Interviewer: The target is acyl-homoserine-lactone synthase from the Enterobacter cloacae complex.

Target sequence: MREILISESAWEEMTCLFAPFLDKEIRDSASLHGVPASKTLFLAMNIYCMKNKYHGMYAVASRGMYAIFRHANWKVEVIQRGVSEKGEVIYYIYMPASTSIIEDIISKDKSSHWLREMLEHLRHL

Starting binder: MPPRNKPQLFIAPGATRSEMVAAYRIMLRAQGRPDEDEDPEEAIRRQKEGFQDFLDEFAAALRQ

Designer: Every structure and binding effect here is predicted, and none is measured.

Interviewer: The first round makes Q8F and A12S in the binder's loop, where Gln8 touches target Tyr58 and Ala12 touches target Val60. What happens?

Designer: Predicted affinity rises sharply, making this the incumbent. Phe8 packs against target Tyr48, Tyr54 and Met57 and pairs backbones with Tyr58, while Ser12 hydrogen-bonds to Val60's backbone. An aromatic ring plausibly suits that hydrophobic patch, though either replacement could contribute.

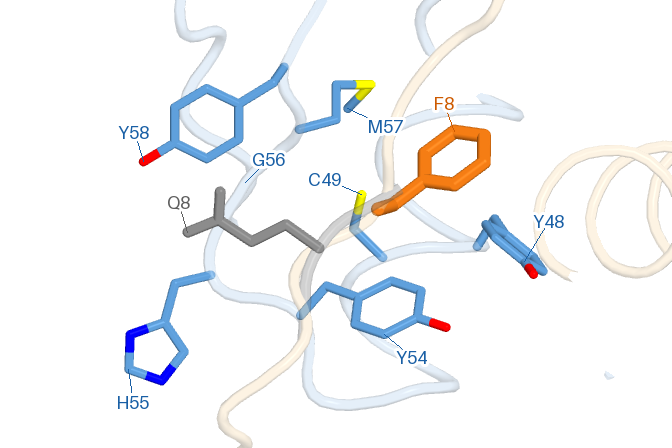
Q8F near target Tyr48, Tyr54, Met57 and Tyr58, with the old side chain gray, the new one orange and target residues blue. Throughout, dashed lines are the polar contacts of just the one model drawn; the text follows the consensus of the predictions, so the two can differ.

Interviewer: What about L9F with A59K and L62Q in the second helix? The old residues touch target Tyr58, Glu25 and Met118, respectively.

Designer: Computed binding goes down. Phe9 stays on Tyr58 and Lys59 forms a salt bridge with target Asp23, but Gln62 only grazes Ile26 and Met118. Lost hydrophobic packing may outweigh the new charge pair.

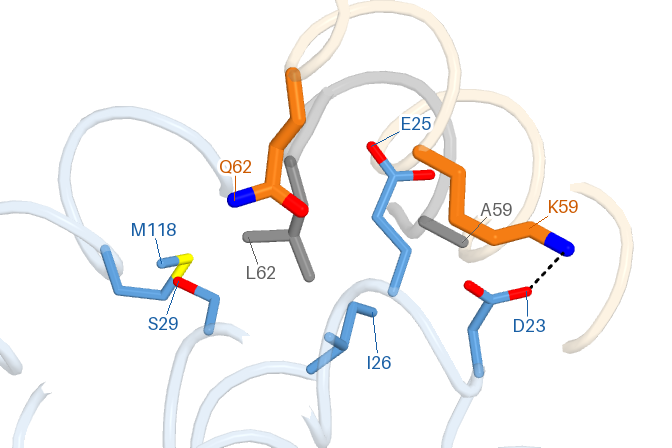
A59K and L62Q near target Asp23, Glu25, Ile26 and Met118.

Interviewer: Next come F51Y, L55I and E57M. Binder Phe51 contacts target Met45 and Tyr48, Leu55 contacts Phe21 and Leu41, and Glu57 forms a salt bridge with Lys51.

Designer: Predicted binding is much weaker, and no reliable pose emerges. An added hydroxyl, altered branching or the missing charge could each be responsible.

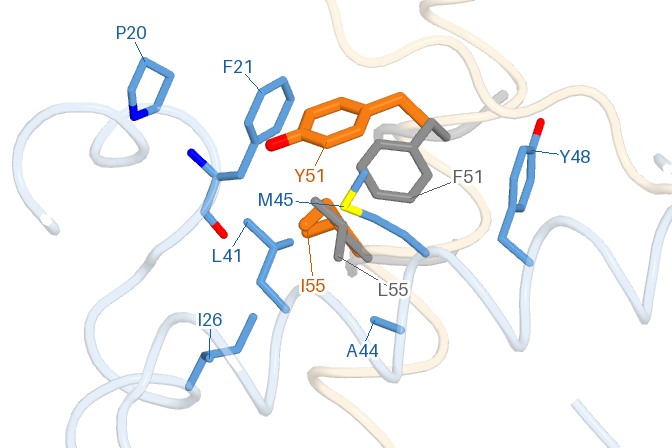
F51Y and L55I overlaid on the earlier pose, near target Phe21, Leu41, Met45 and Tyr48.

Interviewer: And Q47H? In the binder's second helix, Gln47 just brushes target Tyr48.

Designer: The predicted effect is positive, so His47 stays. It makes no steady target contact here, but binder Lys6 and Phe8 gain backbone hydrogen bonds with target His55 and Gly56. Any benefit seems indirect.

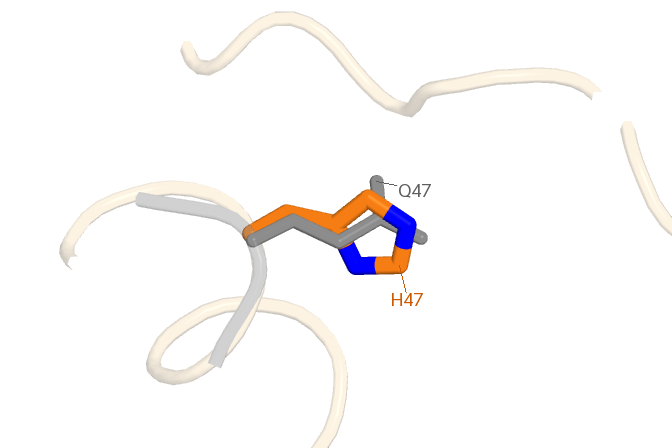
Q47H, with no target residue close enough to draw.

Interviewer: Now F8L, A23D and F54N. Binder Phe8 sits on target Tyr48, Tyr54 and Met57, Ala23 on Tyr92, and Phe54 among Ala44, Tyr48, Lys51, Leu122 and Leu125.

Designer: This is a far poorer predicted binder, with no dependable placement. Removing rings and putting polar groups against largely hydrophobic surfaces probably hurts, but the replacements cannot be judged separately.

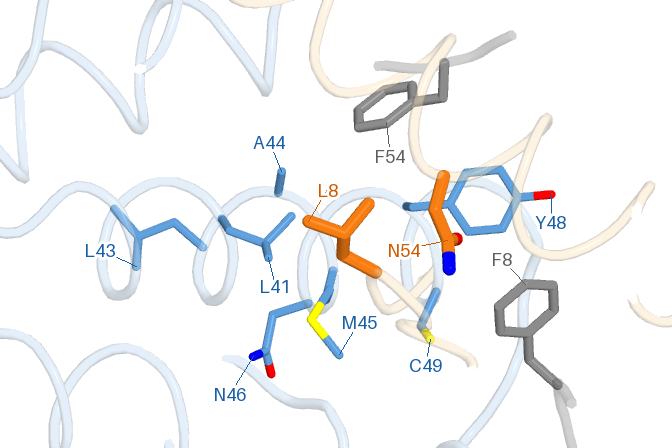
F8L and F54N overlaid on the earlier pose, near target Ala44, Met45, Tyr48 and Cys49.

Interviewer: How does L9F fare alone? Binder Leu9 rests on target Tyr58.

Designer: Predicted affinity falls. Phe9 keeps that contact, but neighboring contacts rearrange, and binder Lys6 loses its backbone bond to target His55. The ring may disturb the loop, and may have contributed to the earlier decline too.

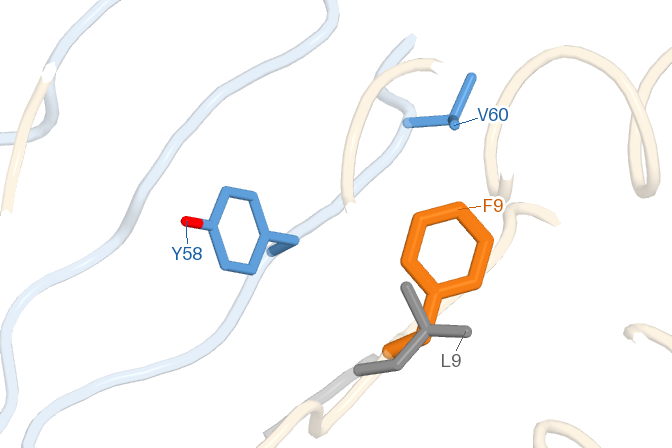
L9F beside target Tyr58 and Val60.

Interviewer: What about F8V? Binder Phe8 packs on target Tyr48, Tyr54 and Met57, with backbone bonds to Gly56 and Tyr58.

Designer: Predicted binding is weaker. Val8 keeps all those partners, but probably fills the space less fully. That suggests the ring itself matters.

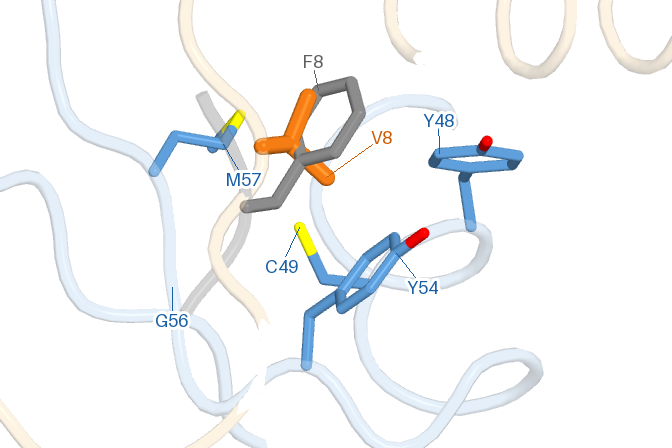
F8V among target Tyr48, Tyr54, Gly56 and Met57.

Interviewer: Then E19W, in the binder's first helix, where Glu19 lies against target Val60 and Ile90?

Designer: Computed binding drops steeply. Trp19 also reaches target Ala61, Ser62 and Glu88 and hydrogen-bonds to Val89's backbone, but the binder adopts a different pose. The bulky ring may not fit the original arrangement.

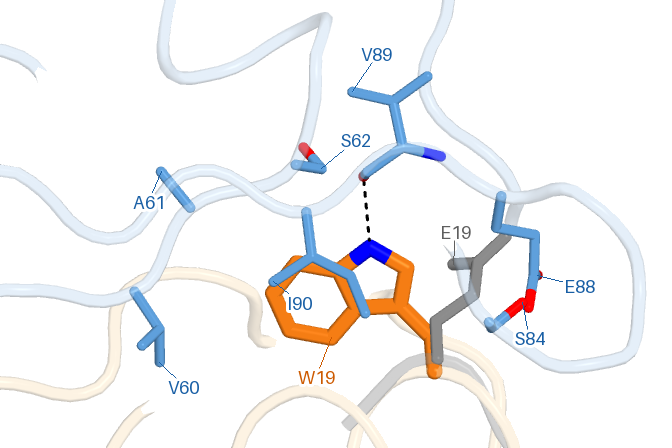
E19W near target Val60, Ser62, Glu88 and Ile90, with the old binder overlaid on the new pose.

Interviewer: Take F10M. In the binder's loop, Phe10 contacts target Phe21, Met45, Met57, Ala59 and Met95.

Designer: The predicted effect is strongly negative. Met10 keeps Met45 and Ala59 but trades the others for Leu17, Phe18 and Phe69. A flexible chain probably braces this hydrophobic site less well than a flat ring.

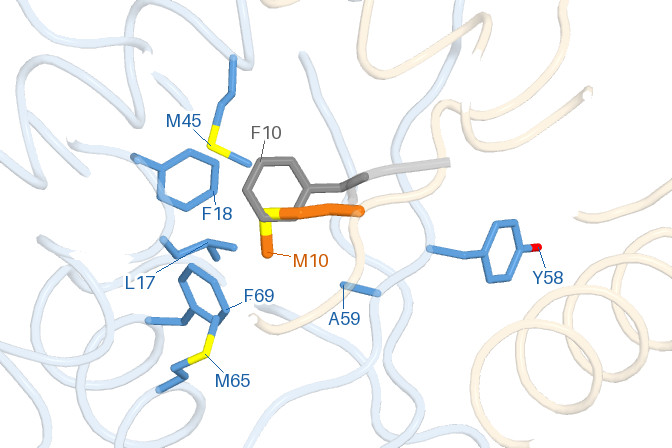
F10M near target Leu17, Phe18, Met45, Ala59 and Phe69.

Interviewer: And F51M with F54T? Binder Phe51 packs on target Phe21, Leu41, Met45 and Tyr48, and Phe54's partners include Ala44, Tyr48 and Leu122.

Designer: Predicted affinity plunges, leaving no trustworthy pose. Together these rings probably seat the second helix against the target's helices.

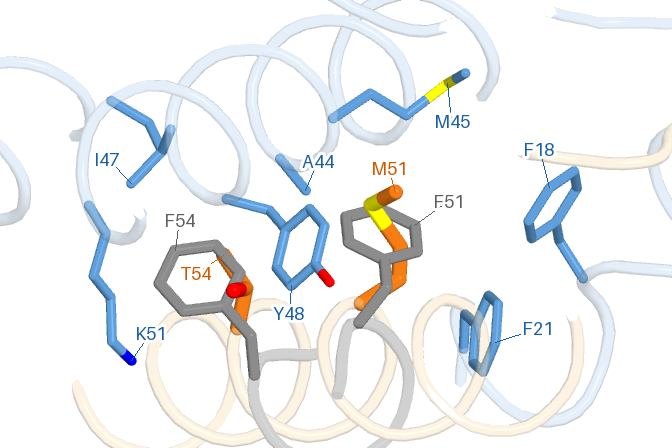
F51M and F54T near target Phe21, Ala44, Met45 and Tyr48.

Interviewer: What does P7S do? Pro7, in the binder's loop, touches target His55 and Tyr58.

Designer: It gives a better predicted binder and becomes the incumbent. Ser7 keeps Tyr58, while binder Lys6 takes over packing on His55. Removing proline's constraint may let the loop settle along the target's strand.

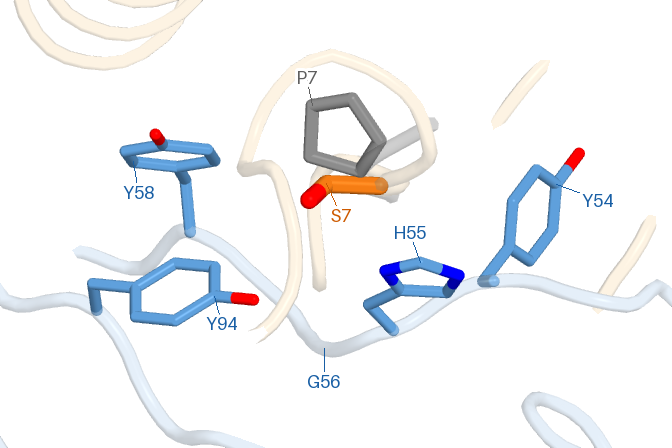
P7S near target Tyr54, His55 and Tyr58.

Interviewer: Next is F51R. Binder Phe51 now lies against target Leu41, Ala44, Met45 and Tyr48.

Designer: Computed binding goes down a long way. The pose changes, and Arg51 ends up on target Leu17. Burying a charge in the original hydrophobic site is probably too costly.

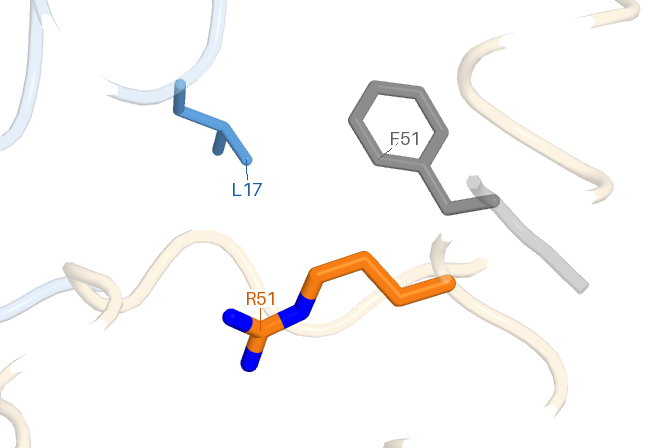
R51 and the old phenylalanine in F51R near target Leu17, with the old binder overlaid on the new pose.

Interviewer: And F58D? Further along that helix, binder Phe58 touches target Ile26, Thr40, Met118, His121 and Leu122.

Designer: Predicted binding is far weaker, and the binder's position becomes uncertain. Aspartate removes the ring and brings a charge to a mostly nonpolar site, both likely penalties.

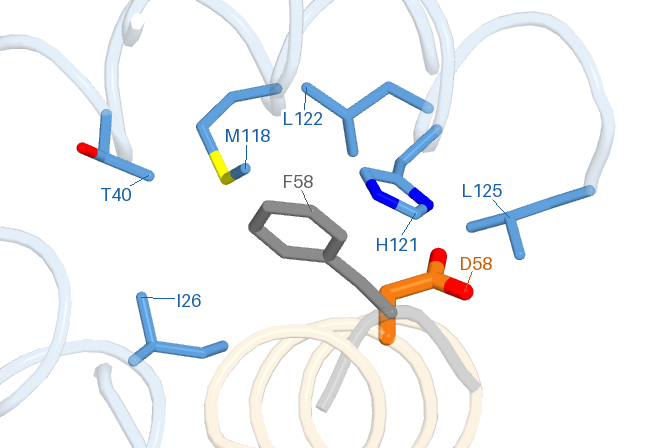
F58D overlaid on the earlier pose, near target Ile26, Thr40, Met118 and Leu122.

Interviewer: Consider P13D, A59L and R63K. Binder Pro13 contacts target Phe21 and Met65, Ala59 contacts Asp23 and Ile26, and Arg63 forms a salt bridge with Glu25.

Designer: Predicted affinity falls sharply, and the pose shifts. Lys63 keeps the bridge and Leu59 packs on target Glu25 and Ile26, but Asp13 scarcely reaches Phe18. Losing proline's packing is one possible cause.

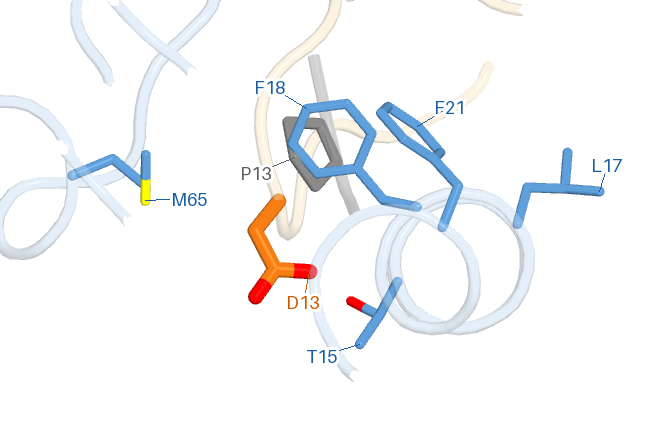
P13D near target Leu17, Phe18, Phe21 and Met65.

Interviewer: How about N5E, I11P and L55M? Binder Asn5 has no steady contact, Ile11 skims target Phe21, and Leu55 packs on Phe21 and Leu41.

Designer: Computed binding goes up, and all three join the incumbent. Glu5 meets target His55, Pro11 packs on Phe21, and Met55 touches Phe21 and Ala44. Binder Met1 and Pro2 also reach target Glu77. The extended interface may help, though no single replacement can be credited.

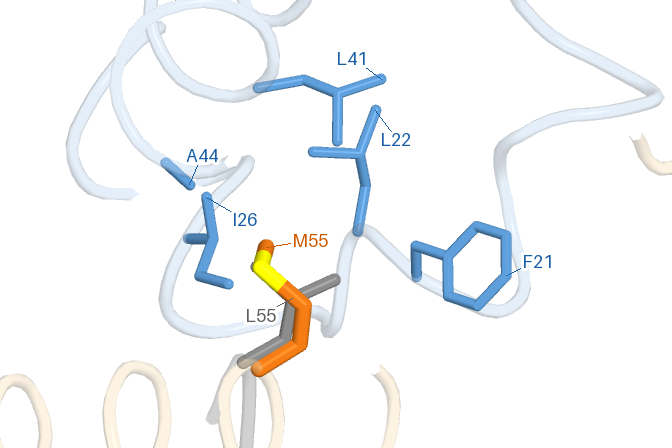
L55M near target Phe21, Leu41 and Ala44.

Interviewer: And A22M with F58S? Binder Ala22 touches target Tyr92, and Phe58 touches Ile26, Thr40, Met118, Leu122 and Leu125.

Designer: The predicted effect is negative. Met22 stays on Tyr92, while Ser58 gives up the ring's packing and makes a backbone hydrogen bond with target His121. That trade probably costs, although Met22's share is unknown.

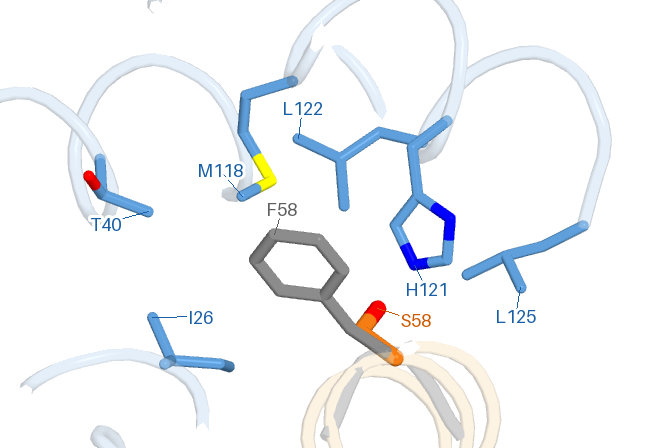
F58S near target Ile26, Met118, His121 and Leu122.

Interviewer: Which design comes out best?

Designer: The one carrying N5E, P7S, Q8F, I11P, A12S, Q47H and L55M. It is a far better predicted binder than the start, with a confidently modelled interface.

Final binder: MPPREKSFLFPSPGATRSEMVAAYRIMLRAQGRPDEDEDPEEAIRRHKEGFQDFMDEFAAALRQ

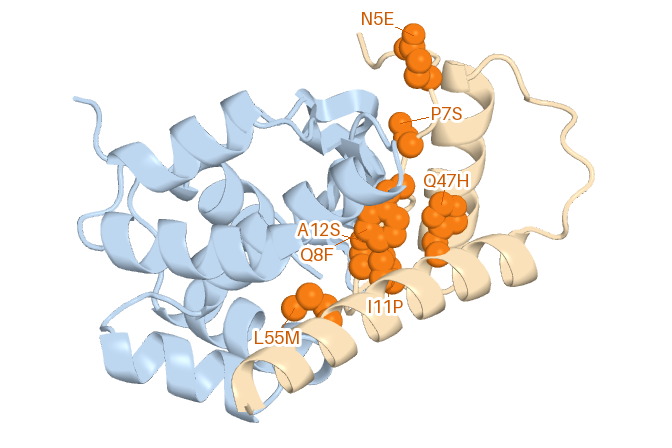
The final complex, with the target pale blue, the binder pale orange and the changed side chains as orange spheres.

Interviewer: What does this target want from a binder?

Designer: The predictions favor a loop that pairs backbones with target His55, Gly56 and Tyr58, with phenylalanines at binder positions 8 and 10 filling the neighboring hydrophobic sites. They prefer serine to proline at 7, and histidine to glutamine at 47.

On the second helix, they favor Phe51 against target Met45 and Tyr48, and Phe58 against Ile26, Met118 and Leu122. Binder Phe54 between them also looks important, though it only changes alongside other residues.

They disfavor charges at binder positions 51 and 58, valine at 8, methionine at 10, and bulky rings at 9 and 19.